Binder substitutions against the cell wall protein PhiA

The binder covers a patch of PhiA, a cell wall protein from Mycosphaerellaceae, where aromatic side chains on β-strands lie beside several loops. All structures and outcomes here are model predictions, and experiments might show different effects on binding.

Target sequence: MSTKTLALLALASTSILATPFPLAQSDVPSFGDKIGIEATGTNIAKVDLRAKQGQIFVGGSQDAVCDGGQTQDVATFVLYSDGTLFLYKLSNPPQQLWVDNGGNGGGVTGYTSGSEPLSKSASRSKFALDGDGNLTFEGTGAKACPTKDADTYTVWFTSSAKPGNQDGCVDIKLKAYKAPARVACEYSHSP

Starting design, a 65-residue minibinder: MRVYIFKKDDDGKWKLEASFDDDLPDVLEKIEAQNGELIVKLDNVRVYRVRSGDNEYLYILVDDN

Here is the predicted structure of the unmutated complex.
């Protein structure tokens, strides 16, 4: 009888495999990501931001002209590490967001196209995401203030209960999310 | 990388339009989409010229080590 020694190569099941649990579900965007921003608040259920005629809106419609004839009914942004926030656009002029801290309560948000004049009470460089991925300005969250158009609101970064002496403003969370597609657009300019 | 975008005004003066920090691949995407031309390359600086209709722009990229 031949005694064949089967060399049992124990294939060590190495426990160096990746952890069995995925890392935390942090979808908080990184600087330079192309992002959408959705608002949630009283009677506002995950409504994306739009950019139109130098203003930022919760809701409404887009009139942007997108590269390659694409259509996009929401605005896409890029947040940079120096606190600047731009509309995602591959052509000139650049379109950069600002917050104006002047007036009653302050905090209204808009954008310039190129070197358009900017109020001396406006600032461009204090945008950030908090730990939950919500957009803030100077550490302050946003309110949505109604317009004459139902389902369309302006955006105000302020703690004031009555921004710009307006009635009906509600607190919102502005959740940044990585855009599912990199759609670059020209957004309409201020009148 | 620090990016500066200048536009030439009607008097021939360069006016700053925007500045921001970005990664080189992303800013090159923007420049290439506009058929930008590299006109200066130094150790830590690149300058691209972009023409769009009657408008002229400079993209100055500074690698801040």

The binder's second strand runs past target Y80, F86 and P94 and reaches the loop holding G114 and S115. Its first helix lies against target L90, and its fifth strand meets target N92. Each mutant is made from, and compared with, the working design, meaning the most favorable sequence up to that point.

1. E17->F is predicted to destabilize the complex greatly, and is dropped. Binder E17, on the second strand, rests against target P94 and G114 and hydrogen bonds to both the backbone and side chain of target S115. The mutant cannot be placed reliably on the target. A phenyl ring might suit a proline neighbor, but it cannot replace those hydrogen bonds, which probably help fix the strand in position.

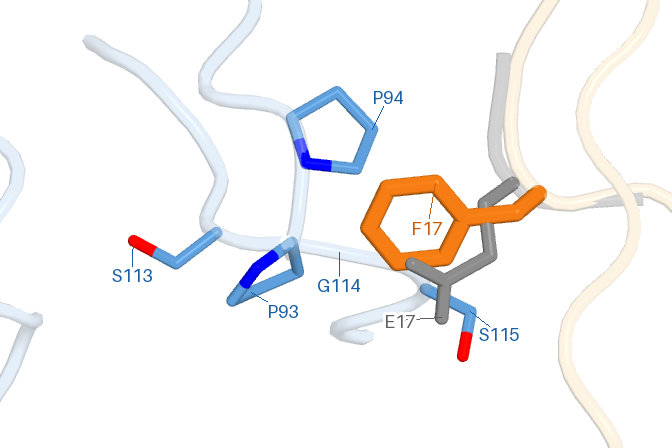
E17->F laid onto the earlier pose near target P94, G114 and S115, with the old side chain gray, the new one orange and target residues blue. In every panel, a dashed line is a polar contact in that particular model; a bond that most other predictions lack is treated as absent in the text.

2. With D26->Y + Q34->Y, the modelled interaction gets much weaker, so neither substitution is kept. Both positions are on the first helix. Binder D26 forms salt bridges with target K34 and R182, while binder Q34 lies against target L90 and S91 and hydrogen bonds to the L90 backbone and to N92, backbone included. The mutant's binding mode is uncertain. Tyrosines remove the charge at one position and the compact amide at the other, and either loss could be responsible.

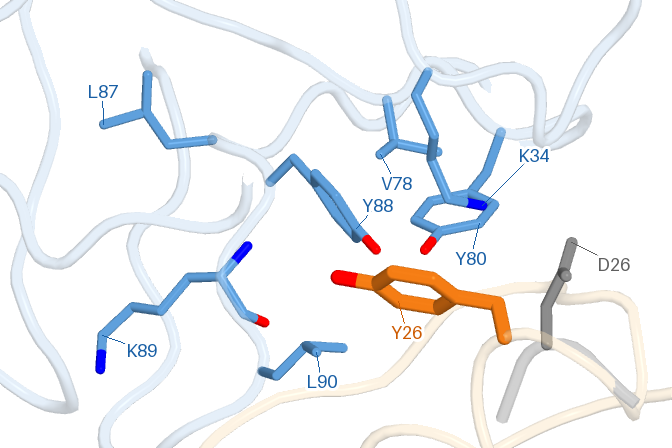
D26->Y laid onto the earlier pose, with target K34, Y80, K89 and L90 among the residues drawn.

3. A33->D is predicted to destabilize the complex and is set aside. Binder A33 puts its methyl group against target L90 from the first helix, and the aspartate version has no dependable placement. A carboxylate beside a leucine would probably give up some hydration without gaining a polar partner.

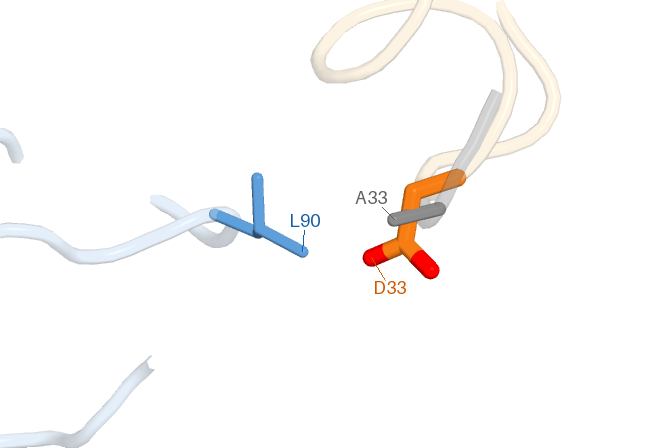
A33->D beside target L90.

4. S19->D weakens the modelled interaction, and the serine stays. Binder S19, on the second strand, only grazes target D82, T84 and F86, yet the mutant's position on the target becomes uncertain. Such light contacts explain little. One possibility is repulsion, since target D82 already has the acidic binder D21 close by.

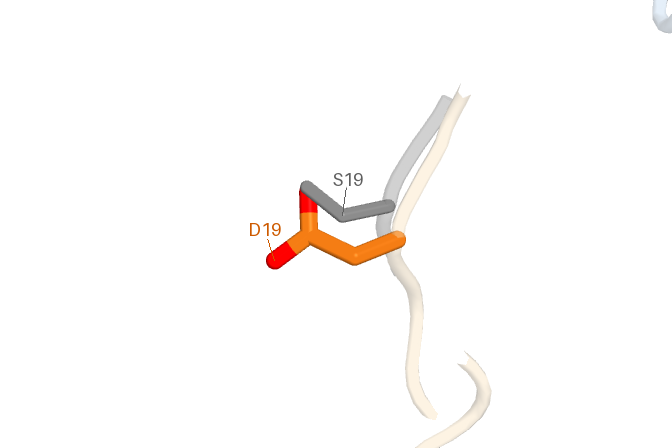
S19->D, with no target residue near enough to be drawn.

5. For D22->R + E29->M, the prediction is a much less stable complex, and the pair is discarded. Binder D22, on the second strand, sits against target Y80. Binder E29, on the first helix, touches target L90 and forms a salt bridge with target R182. No trustworthy arrangement emerges for the mutant. It reverses one negative charge and removes another near basic target residues, but the two effects cannot be separated.

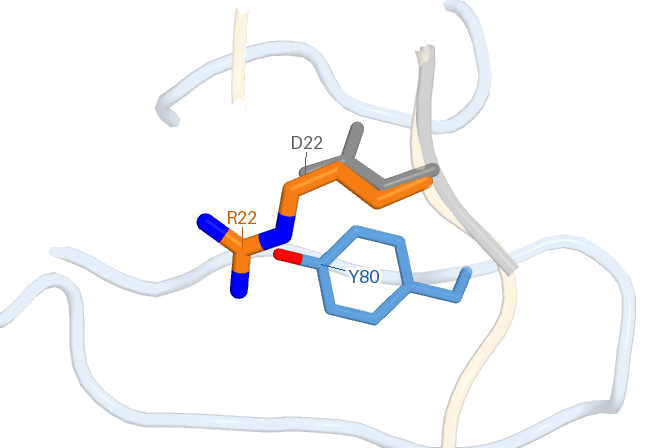
D22->R laid onto the earlier pose beside target Y80.

6. K15->S leaves the modelled interaction essentially unchanged, and the working design keeps its lysine. Position 15 is on the binder's second strand, but neither side chain makes a lasting contact with the target. Its length and charge therefore seem to matter little to the interface.

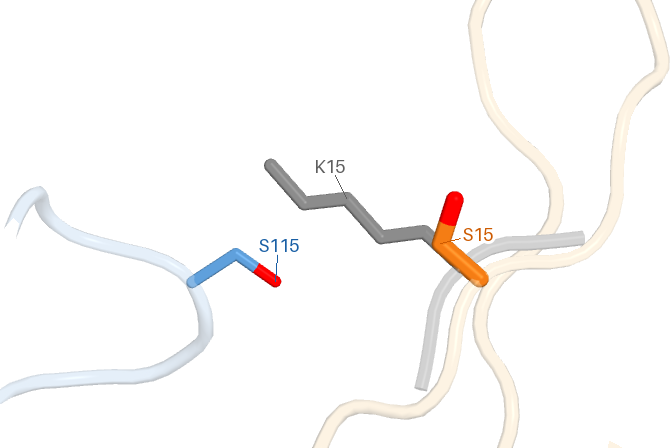
K15->S with target S115 drawn.

7. Y57->E brings a large predicted destabilization and is not retained. Binder Y57 extends from the fifth strand to lie against target N92, and with glutamate the binder has no well-defined position. The ring probably gives this loop a broad surface to rest on, which a flexible, charged side chain does not supply.

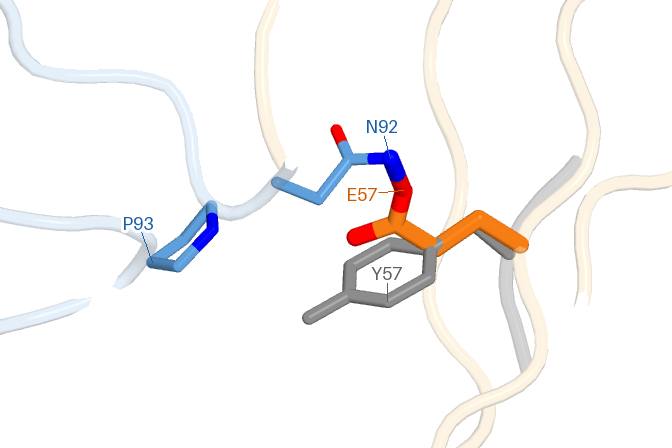
Y57->E near target N92 and P93.

8. K30->R is predicted to stabilize the complex, and this mutant becomes the working design. Binder K30, on the first helix, leans on target L90 and hydrogen bonds to the backbone of target K89 and S91. Arginine keeps the L90 contact and the S91 bond but loses the bond to K89. The contacts alone do not explain the gain, though a flat guanidinium group on a long stem may fit better along this loop.

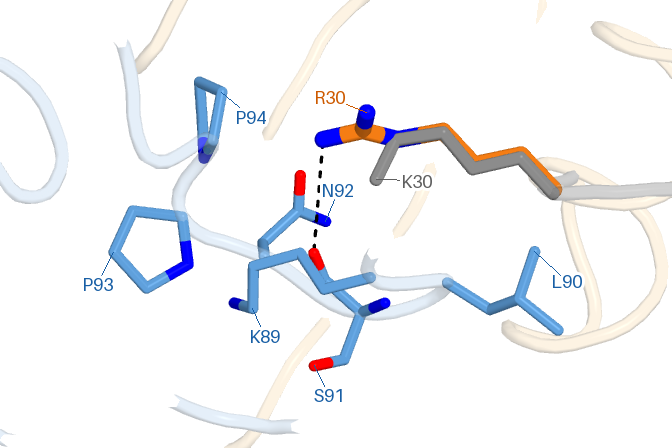
K30->R beside the target loop from K89 to P94.

9. E17->Q makes the modelled interaction far weaker, so glutamate remains. Binder E17 still lies against target P94, G114 and S115 and hydrogen bonds to S115, whereas the glutamine mutant cannot be positioned with any certainty. Glutamine is nearly the same size but is neutral and replaces an acceptor oxygen with a donor group. Together with the phenylalanine result, this suggests that the site needs the carboxylate itself.

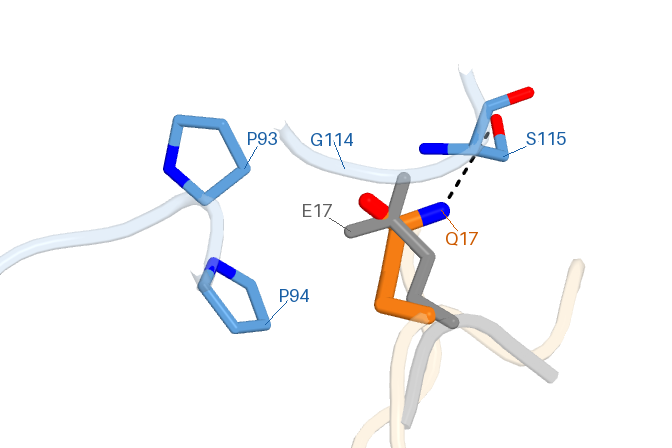
E17->Q near target P94, G114 and S115.

10. With E29->Y + Y59->H, the modelled interaction gets stronger, and both substitutions enter the working design. On the helix, binder Y29 keeps the contact with target L90 and gives up the salt bridge to target R182. On the fifth strand, binder H59 still hydrogen bonds to target N92 but lacks the tyrosine's close packing there. An aromatic ring may cover the leucine better than glutamate does, although neither substitution can be credited alone. The R182 salt bridge appears dispensable, so its loss is an unlikely sole explanation for mutant 5.

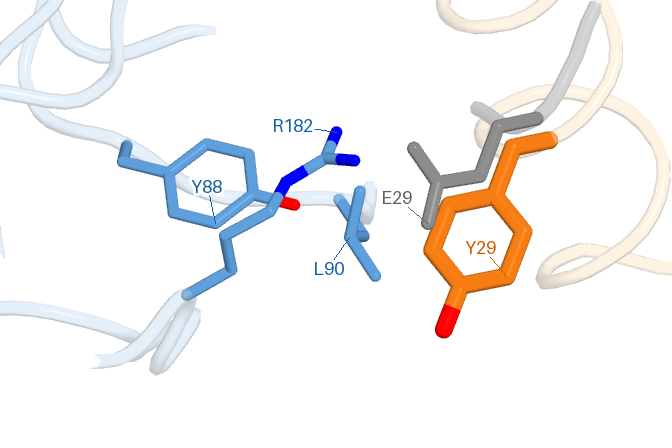
E29->Y near target Y88, L90 and R182.

11. Q34->L + H59->Q is predicted to destabilize the complex severely, and neither is carried forward. Binder Q34 hydrogen bonds to the target loop at L90 and N92, and binder H59 also bonds to N92. The mutant has no credible docked position. Leucine cannot form side-chain hydrogen bonds, while glutamine at 59 can but is more flexible than histidine. Both mutants that replace Q34 fare badly, which points to its amide, but each carries another substitution.

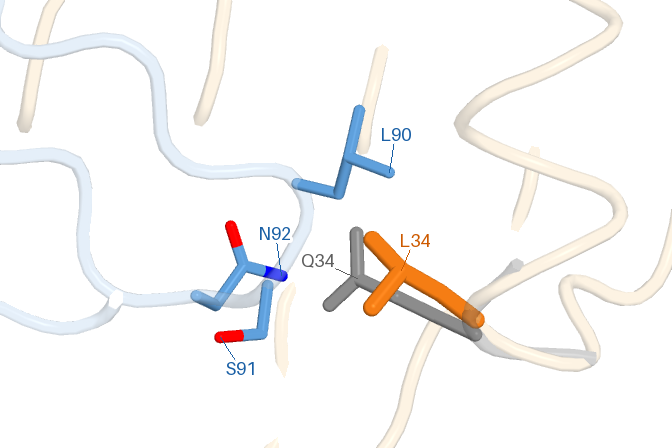
Q34->L laid onto the earlier pose near target L90, S91 and N92.

12. R30->W weakens the modelled interaction sharply and is rejected. In the working design, binder R30 now shows only its contact with target L90. Tryptophan touches target L90 and S91 and hydrogen bonds to the L90 backbone, but binder A33 loses its contact with L90 and binder Q34 loses its bond to that backbone. The bulky ring seems to make its own contacts at its neighbors' expense.

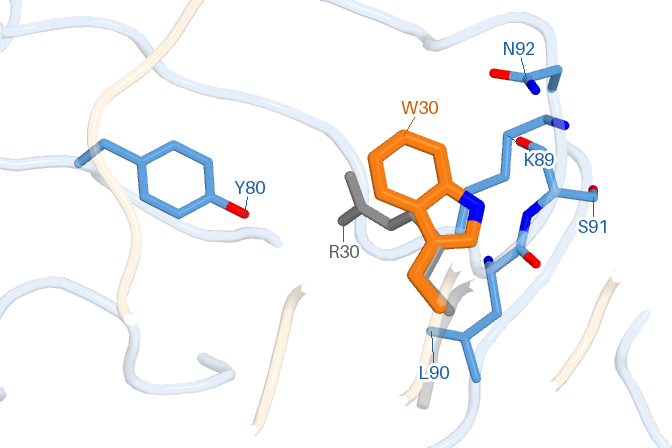
R30->W near target Y80 and the loop from K89 to N92.

13. F20->M gives a complex predicted to be more stable, and it joins the working design. From the binder's second strand, both phenylalanine and methionine nestle against target Y80 and F86. The partners are the same, so they do not account for the gain. Methionine is still hydrophobic, and its flexibility may let it settle against these rings more easily.

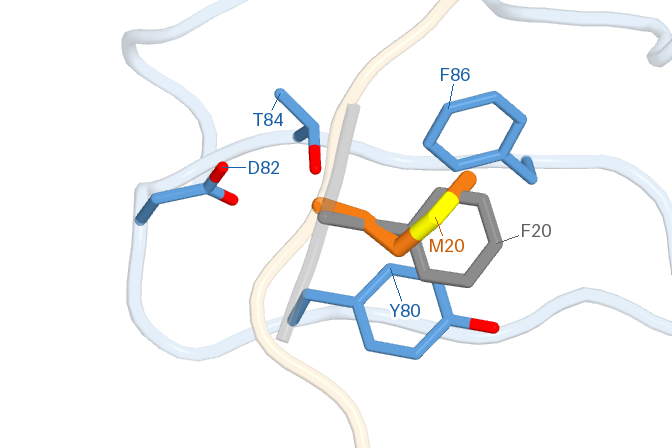
F20->M near target Y80, D82, T84 and F86.

14. After A18->G the modelled interaction gets weaker, so alanine is retained. Binder A18, on the second strand, fits against target F86 and P94, whereas glycine loses F86 and only brushes P94. Removing the methyl group probably leaves a small hydrophobic gap, and glycine may also loosen the strand.

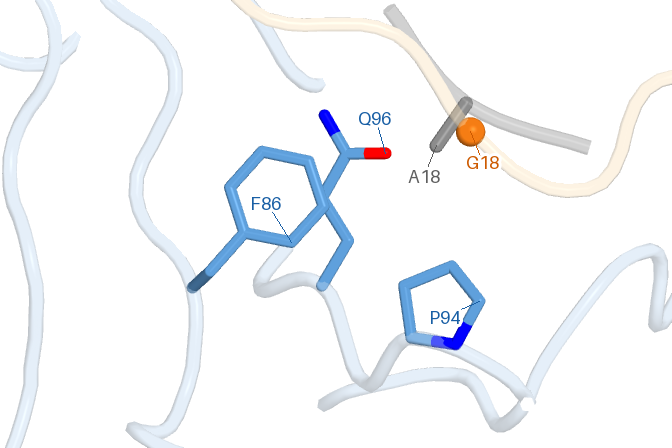
A18->G near target F86, P94 and Q96.

15. R30->L is predicted to destabilize the complex greatly, and arginine stays. Binder R30 lies against target L90, and leucine reaches both L90 and S91. However, binder Q34 loses its packing and backbone hydrogen bond at target L90, along with a hydrogen bond to target N92. As with tryptophan, a broader, uncharged side chain disturbs Q34. Lysine and arginine may suit this position because their slender stems follow the leucine while their charged tips stay near backbone or water.

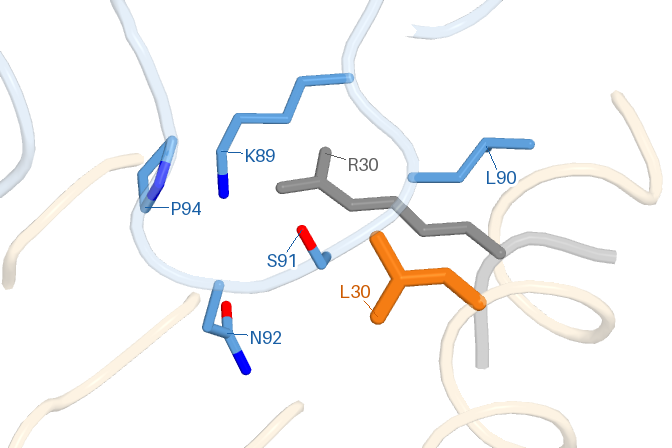
R30->L near target K89, L90, S91, N92 and P94.

The best design overall carries F20->M + E29->Y + K30->R + Y59->H. Its modelled interaction is much stronger than that of the starting design, and its interface is predicted with confidence.

Final sequence: MRVYIFKKDDDGKWKLEASMDDDLPDVLYRIEAQNGELIVKLDNVRVYRVRSGDNEYLHILVDDN

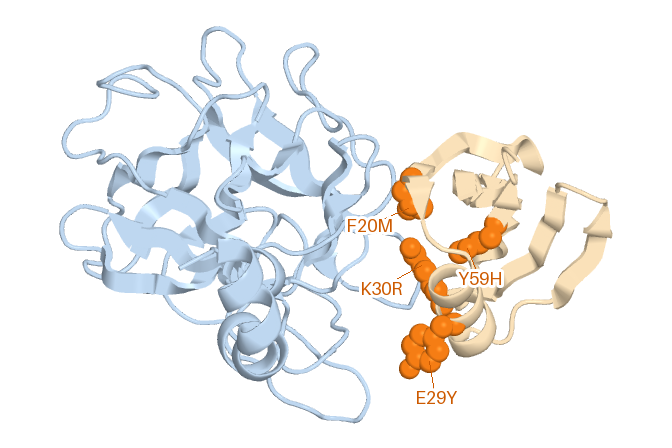
The whole final complex, with the target pale blue, the binder pale orange and side chains that differ from the start as orange spheres.

On the binder's second strand, the predictions favor a carboxylate at 17 for target S115, alanine at 18 against target F86 and P94, and a flexible hydrophobic side chain at 20 against target Y80 and F86. Around target L90, they favor arginine at binder position 30 and a small nonpolar residue at 33, with tyrosine at 29 supported only together with histidine at 59. Target N92 is best served in these models by the binder's Q34 amide, Y57 ring and H59 hydrogen bond. Binder R2 and D26 keep salt bridges to target D82 and K34, and binder D22 hydrogen bonds to target Y80, though none is tested alone.

The predictions disfavor neutral replacements at binder position 17, glycine at 18, new acidic groups at 19, 33 or 57, and tryptophan or leucine at 30, where extra contact comes at the cost of Q34's hold on the target loop.